A surface that mixes exposed nonpolar side chains with charged groups poses a double problem: a binder must cover the former without stripping the latter of water and leaving them unpaired. The site studied here, on a bacterial response regulatory domain-containing protein, was such a surface, built from helices and adjoining loops. The binder was a nanobody, examined as a ranked series of variants.

Target sequence: MTTALIVEDSLTDRNLLTSYLQKAGMTVKTAQSCEEALNIIQQMSLDVVFLDVVLPGQSGFEFCRDLKTNEDTRAIPIIICSTKDTEADKLWGSMLGADAYLTKPVDQQLLTQTVEQLIP

Starting nanobody: EVQLVESGGGLVQPGRSLTLSCAASGFISGIVVMGWYRQAPGKQRELVAAILGEKTKYADSVKGRFTISRDNAKNSIYLQMNSLRPEDTALYYCAIIEYVRRGPYDPENYAYWGQGTQVTVSS

Computed backbone of the complex, before any changes:
Amino acid sequence: MTTALIVEDSLTDRNLLTSYLQKAGMTVKTAQSCEEALNIIQQMSLDVVFLDVVLPGQSGFEFCRDLKTNEDTRAIPIIICSTKDTEADKLWGSMLGADAYLTKPVDQQLLTQTVEQLIP
Amino acid sequence: EVQLVESGGGLVQPGRSLTLSCAASGFISGIVVMGWYRQAPGKQRELVAAILGEKTKYADSVKGRFTISRDNAKNSIYLQMNSLRPEDTALYYCAIIEYVRRGPYDPENYAYWGQGTQVTVSS
């Protein structure tokens, strides 16, 4: 049983990612902010986090850094999914510890391949 | 508004060393990733090294040979290039990538580039 958390405040984007991940056989939880996501992470085991950069309150970049610097959460694979698509954005994601970076609109095949590479 | 000036390039023989410097002027208000990129003739620009705080990242082709460092007091970064090879020949650019919030939900990365300094490794 593979469980994914989607951190995304856009209903359309959450629904699209949920659909793709469920078709890939995953159980999906959702959060609309980093604070809500943290509560979920503290209450259950997750195999992967899909994280949008543009979020209310704390940004996805800041949240990725926090998760990767905490011993309790640093092992969780983080895939940034964002409309931010510049070389600078991708470098920032990498420097903060993201395991992959997918630009929106998210390609279903690329998403599936990325998940398979990060979750054996 | 932010200006970057690279220095330290030149013509060197294979196996020798160079140190590149990049001095930043202008106002930088936030946390920044600083880095070095290079572009050889006819090739795409590639990341060589980057630094954010104490965290560093290197291209595979330069790991173990190149070291990036930062002097926050002088707003400067350095690239120590050891064991230079002919394939390191390129125009080397300094870059600063600033993370800012333009609005309550919209973080932005702004990249500032220098004009570059040439490194030529040749007999």

All structures and binding effects described here were predicted by computation, and none is an experimental finding. Each variant was compared with its parent, the best design up to that point. Substitutions always refer to the binder, and numbering is sequential along each chain rather than by an antibody scheme.

## Variant 1: V33W and N109F

The predicted affinity of the V33W, N109F variant was far lower than that of the starting design. In the parent, V33 of CDR1 lay against target L91, W92 and M95, while N109 of CDR3 hydrogen-bonded to target D89 and W92. The variant could not be placed reliably on the target. Phenylalanine cannot make those hydrogen bonds, and either ring may have crowded the helix, but the two effects were not separated.

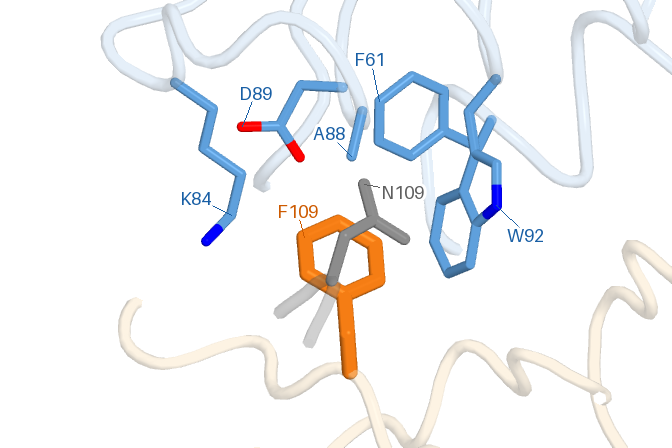
N109F near target A88, D89 and W92, with the old side chain in gray, the new one in orange and target residues in blue. Each close-up shows one of several predicted models, with close polar atoms joined by dashes; only those that persist from model to model count as bonds in the text.

## Variant 2: L52R, K57W and R101S

For the L52R, K57W, R101S variant, binding was expected to be much weaker than the parent's. Binder L52 and K57, in CDR2, had both touched target M95, with the lysine also hydrogen-bonding to target S94. In CDR3, R101 had paired with target E62 and bonded to the backbone of target G57. No dependable complex emerged, perhaps because two regions were disturbed at once.

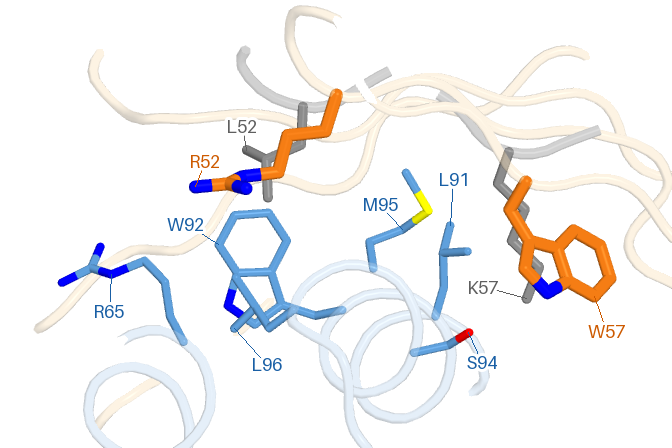
L52R and K57W near target W92, S94, M95 and L96.

## Variant 3: I51Y and Y99D

When I51Y and Y99D were introduced, the modelled complex was far weaker. Binder I51 had only grazed target M95, whereas Y99 of CDR3 had rested on target F61 and W92 and hydrogen-bonded to target S59. The new geometry was uncertain. A carboxylate plausibly suited those aromatic neighbours poorly, although I51Y may have contributed.

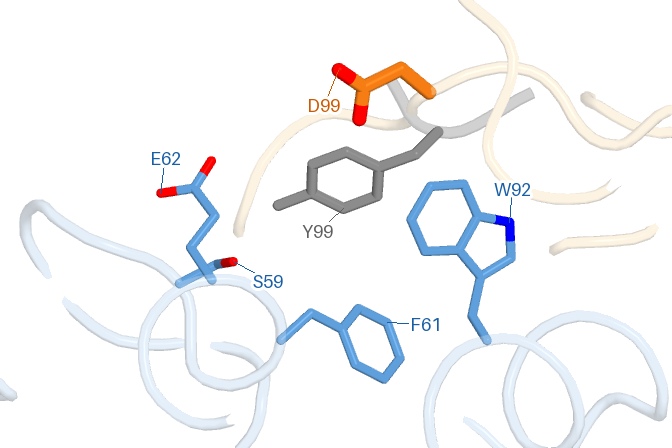
Y99D superimposed on the parent's pose, beside target S59, F61, E62 and W92.

## Variant 4: Y99L

After Y99L alone, predicted binding deteriorated. Leucine kept a nonpolar side chain but lacked the ring that had met target F61 and W92 and the hydroxyl that had reached target S59. Without a trustworthy pose, it remained unclear why this parent tolerated the exchange poorly.

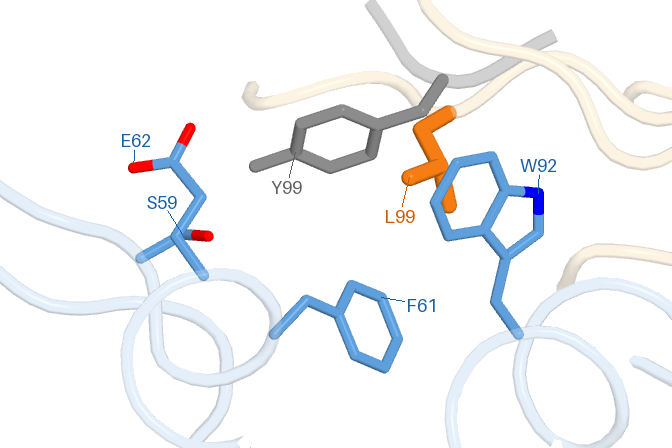
Y99L superimposed on the parent's pose, beside target S59, F61, E62 and W92.

## Variant 5: R101K and N109Y

The R101K, N109Y variant showed reduced binding in the predictions, and its orientation was unresolved. Lysine preserved the charge that had paired with target E62, though with less hydrogen-bonding capacity than arginine. Tyrosine may have been too large to replace a compact amide beside target D89 and W92. The starting design remained the parent.

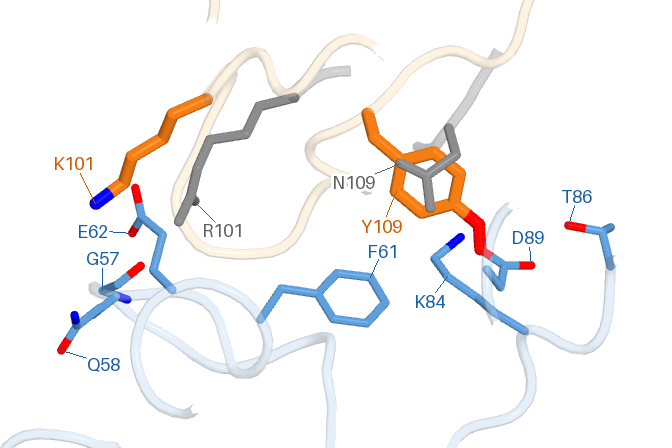
N109Y and R101K among target G57, E62, K84 and D89.

## Variant 6: V33I and K55R

With V33I and K55R, the binder's predicted hold on the target tightened. Binder I33 met target L91, W92 and M95, as valine had. In CDR2, R55 stayed against target M95 but lost the lysine's hydrogen bond to its backbone, and binder I97 lost contact with target A88. Isoleucine's extra carbon may have filled the nonpolar patch better, although neither substitution was tested alone. Both were carried forward.

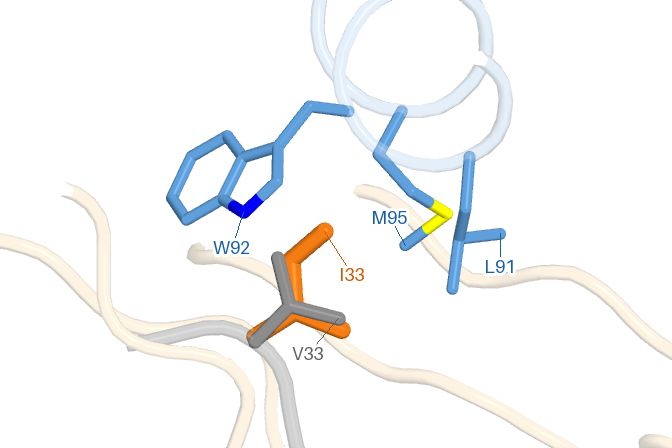
V33I against target L91, W92 and M95.

## Variant 7: I31A, I33L and L52F

The computed affinity of the I31A, I33L, L52F variant was lower than the new parent's. In CDR1, I31 had leaned on target W92, which alanine scarcely reached. Binder L33 kept the same partners, while binder F52 retained target M95 and L96 but lost W92. Other losses included the backbone hydrogen bond from binder P107 to target K84. Poorer coverage of the tryptophan was one plausible cause.

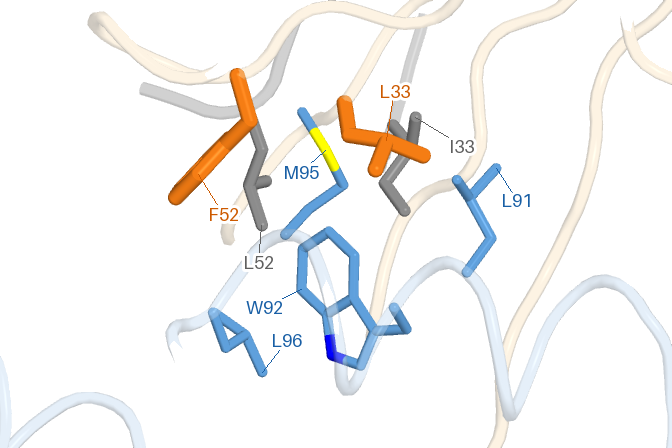
I33L and L52F beside target L91, W92, M95 and L96.

## Variant 8: R55Y and Y105V

For the R55Y, Y105V variant, the expectation was weaker binding than the parent's. Binder residue 55 exchanged its contact with target M95 for one with target R65. In CDR3, Y105 had lain along the target loop at L55, P56 and G57, whereas valine merely brushed target V54. Binder P107 again lost its bond to target K84. Either substitution could have been responsible.

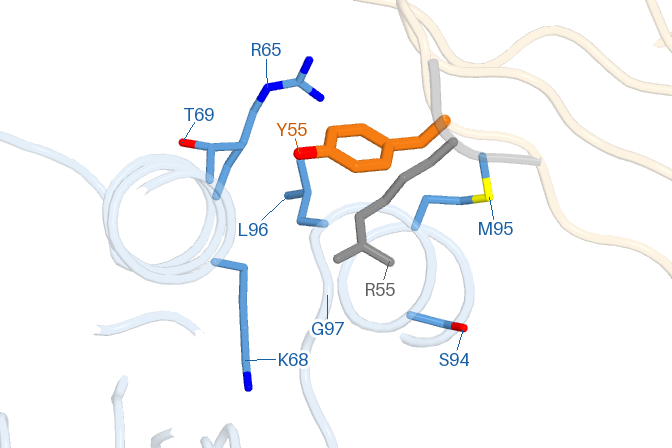
R55Y near target R65, S94, M95 and L96.

## Variant 9: I31K and Y105G

When I31K and Y105G were introduced, the predicted strength of the complex was about the same. Binder K31 still touched target W92 but brought a like charge close to target R65. Binder G105 replaced ring packing with backbone hydrogen bonds to target L55 and G57, and binder Y99 gained a bond to target S59 that the parent lacked. Gains and costs may have cancelled, and the parent was retained.

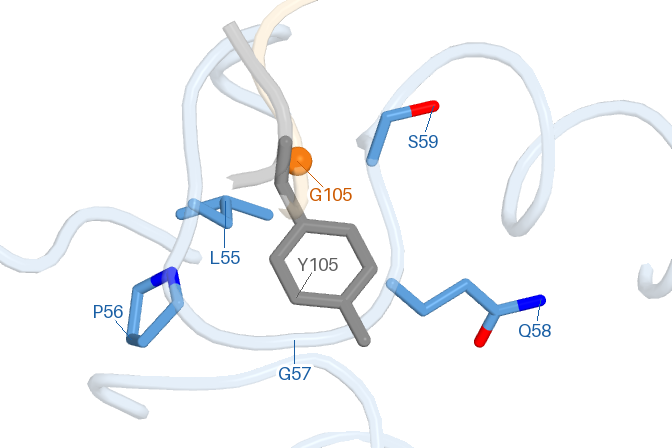
Y105G beside the target loop from L55 to S59.

## Variant 10: I97V

After I97V, computed binding declined. This CDR3 residue contacted target W92 both before and after, so no lost partner explained the result. Valine is one carbon smaller, and presumably fitted less closely against the indole ring.

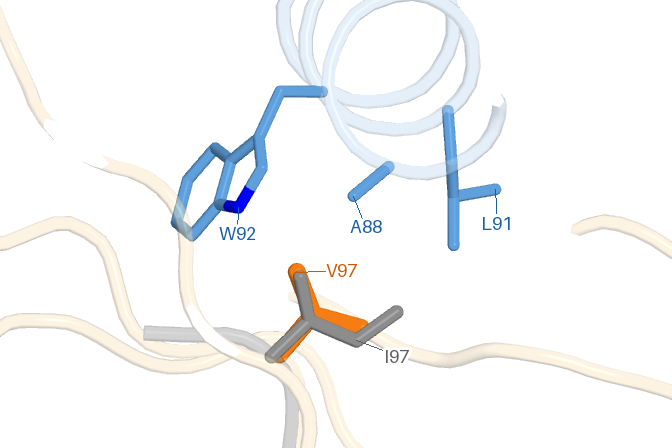
I97V near target A88, L91 and W92.

## Variant 11: E98D and Y105N

The E98D, Y105N variant showed greatly reduced predicted binding, with no reliable placement on the target. Binder E98 had made only marginal contact with target W92, while binder Y105 had covered target L55, P56 and G57. Since variant 9 had managed without that ring, its removal alone seemed an insufficient explanation. Asparagine or the shorter acid may instead have altered the conformation of CDR3.

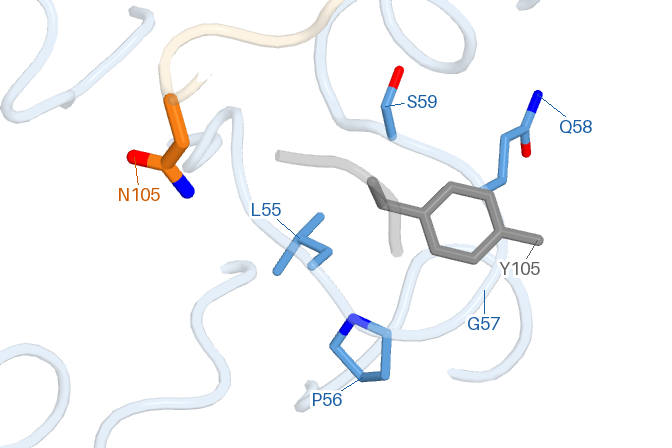
Y105N superimposed on the parent's pose, beside target L55, P56 and G57.

## Variant 12: I31M, D106S and A111L

With I31M, D106S and A111L, the modelled grip on the target strengthened. Binder M31 kept contact with target W92 and also reached target R65, plausibly helped by its long, flexible, uncharged chain. Binder Y99 gained the bond to target S59. Meanwhile, D106S removed a salt bridge to target K84, and binder P107 left target V53. Binder residue 111 had no steady partner before or after. The benefit could not be assigned to any one substitution, and all three entered the parent.

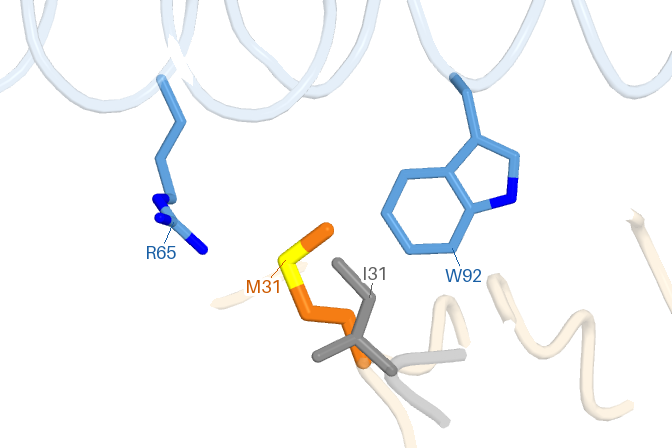
I31M beside target R65 and W92.

## Variant 13: M31Y, L52V and Y99R

The affinity predicted for the M31Y, L52V, Y99R variant fell far below the parent's. Binder Y31 lost target R65, and the shorter binder V52 lost target L96. Binder R99 stayed against target F61 and W92 and formed a salt bridge with target D89, but gave up target S59 and E62. The new ion pair apparently did not repay the lost contacts and the likely cost of partly burying a charge.

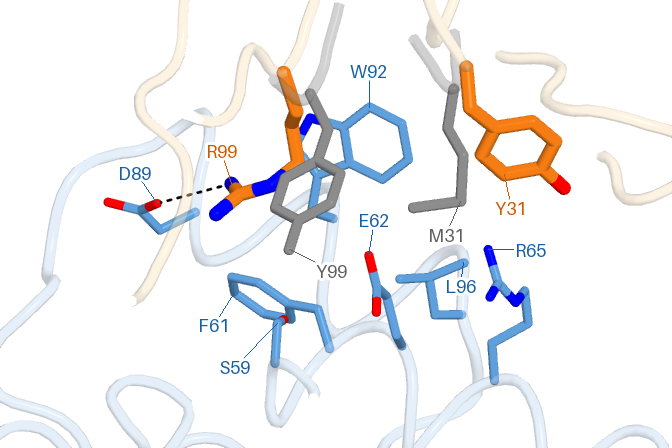
Y99R and M31Y among target F61, R65, D89 and W92.

## Variant 14: Y99L

For Y99L, now made in the parent from variant 12, binding was expected to be stronger. Leucine kept the contacts with target F61 and W92 while losing those with S59 and E62. Elsewhere in CDR3, P107 settled against target V53 and F61, and binder E108 formed a salt bridge with target K84. The smaller side chain may have allowed the loop to seat differently. Because the same substitution had been unfavorable in variant 4, its value evidently depended on the intervening changes. It was kept.

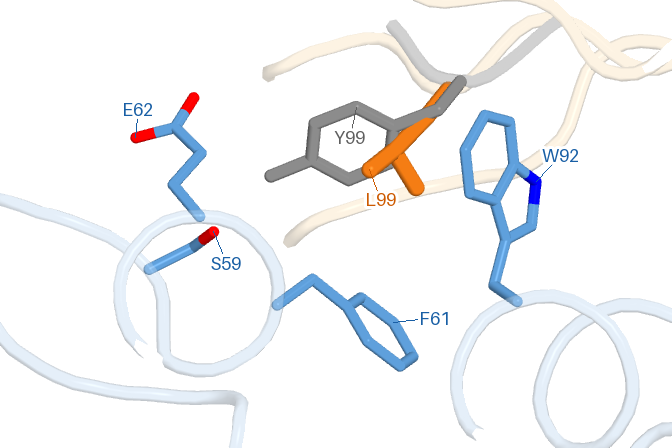
Y99L beside target S59, F61, E62 and W92.

## Variant 15: P104H

When P104H was introduced, the complex was predicted to be about as tight as before. The CDR3 proline had only skimmed target L55, and histidine made similarly faint contact with target L55 and P56. The position seemed peripheral, and the substitution was not adopted.

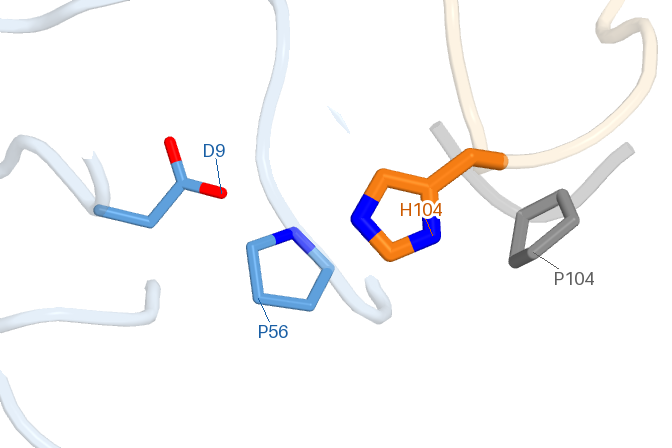
P104H near target D9 and P56.

## The resulting design

Variant 14 was the best overall, carrying I31M, V33I, K55R, Y99L, D106S and A111L. It was predicted to bind far better than the starting nanobody, and its interface was modelled with confidence.

Final nanobody: EVQLVESGGGLVQPGRSLTLSCAASGFISGMVIMGWYRQAPGKQRELVAAILGERTKYADSVKGRFTISRDNAKNSIYLQMNSLRPEDTALYYCAIIELVRRGPYSPENYLYWGQGTQVTVSS

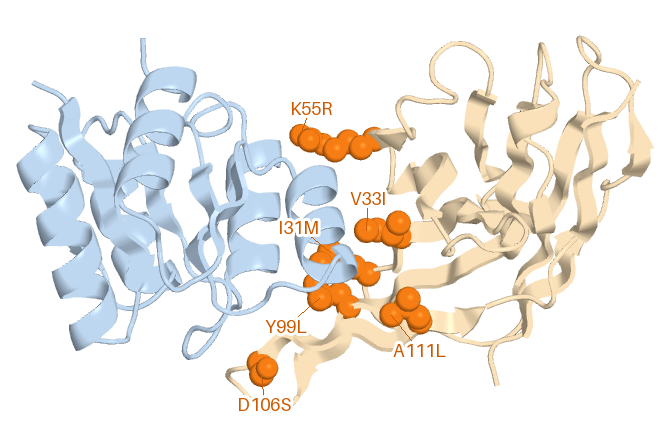
The final complex, with the target in pale blue, the binder in pale orange and the side chains that differ from the start as orange spheres.

The predictions favored close, largely aliphatic coverage of target L91, W92 and M95. Binder M31, I33, L52 and I97 surrounded the tryptophan, supported on the neighbouring residues by binder L47, A50 and R55. Against target F61 and W92, binder position 99 did best with an uncharged side chain, tyrosine or leucine according to the surrounding sequence.

Around this core, the favored design kept the small amide of binder N109 bonded to target D89 and W92, and binder R101 bonded to the backbone of target G57. Binder P107 and E108 engaged target K84. The target loop at L55 accepted either tyrosine packing or glycine backbone bonds from binder position 105.

The predictions disfavored shortening binder I97. With less certainty, because the substitutions came in groups, they also disfavored charge at binder positions 52 and 99, aromatic bulk at 33 and 109, and smaller side chains at 31 and 52. A well-fitted nonpolar core appeared to matter more than any single salt bridge.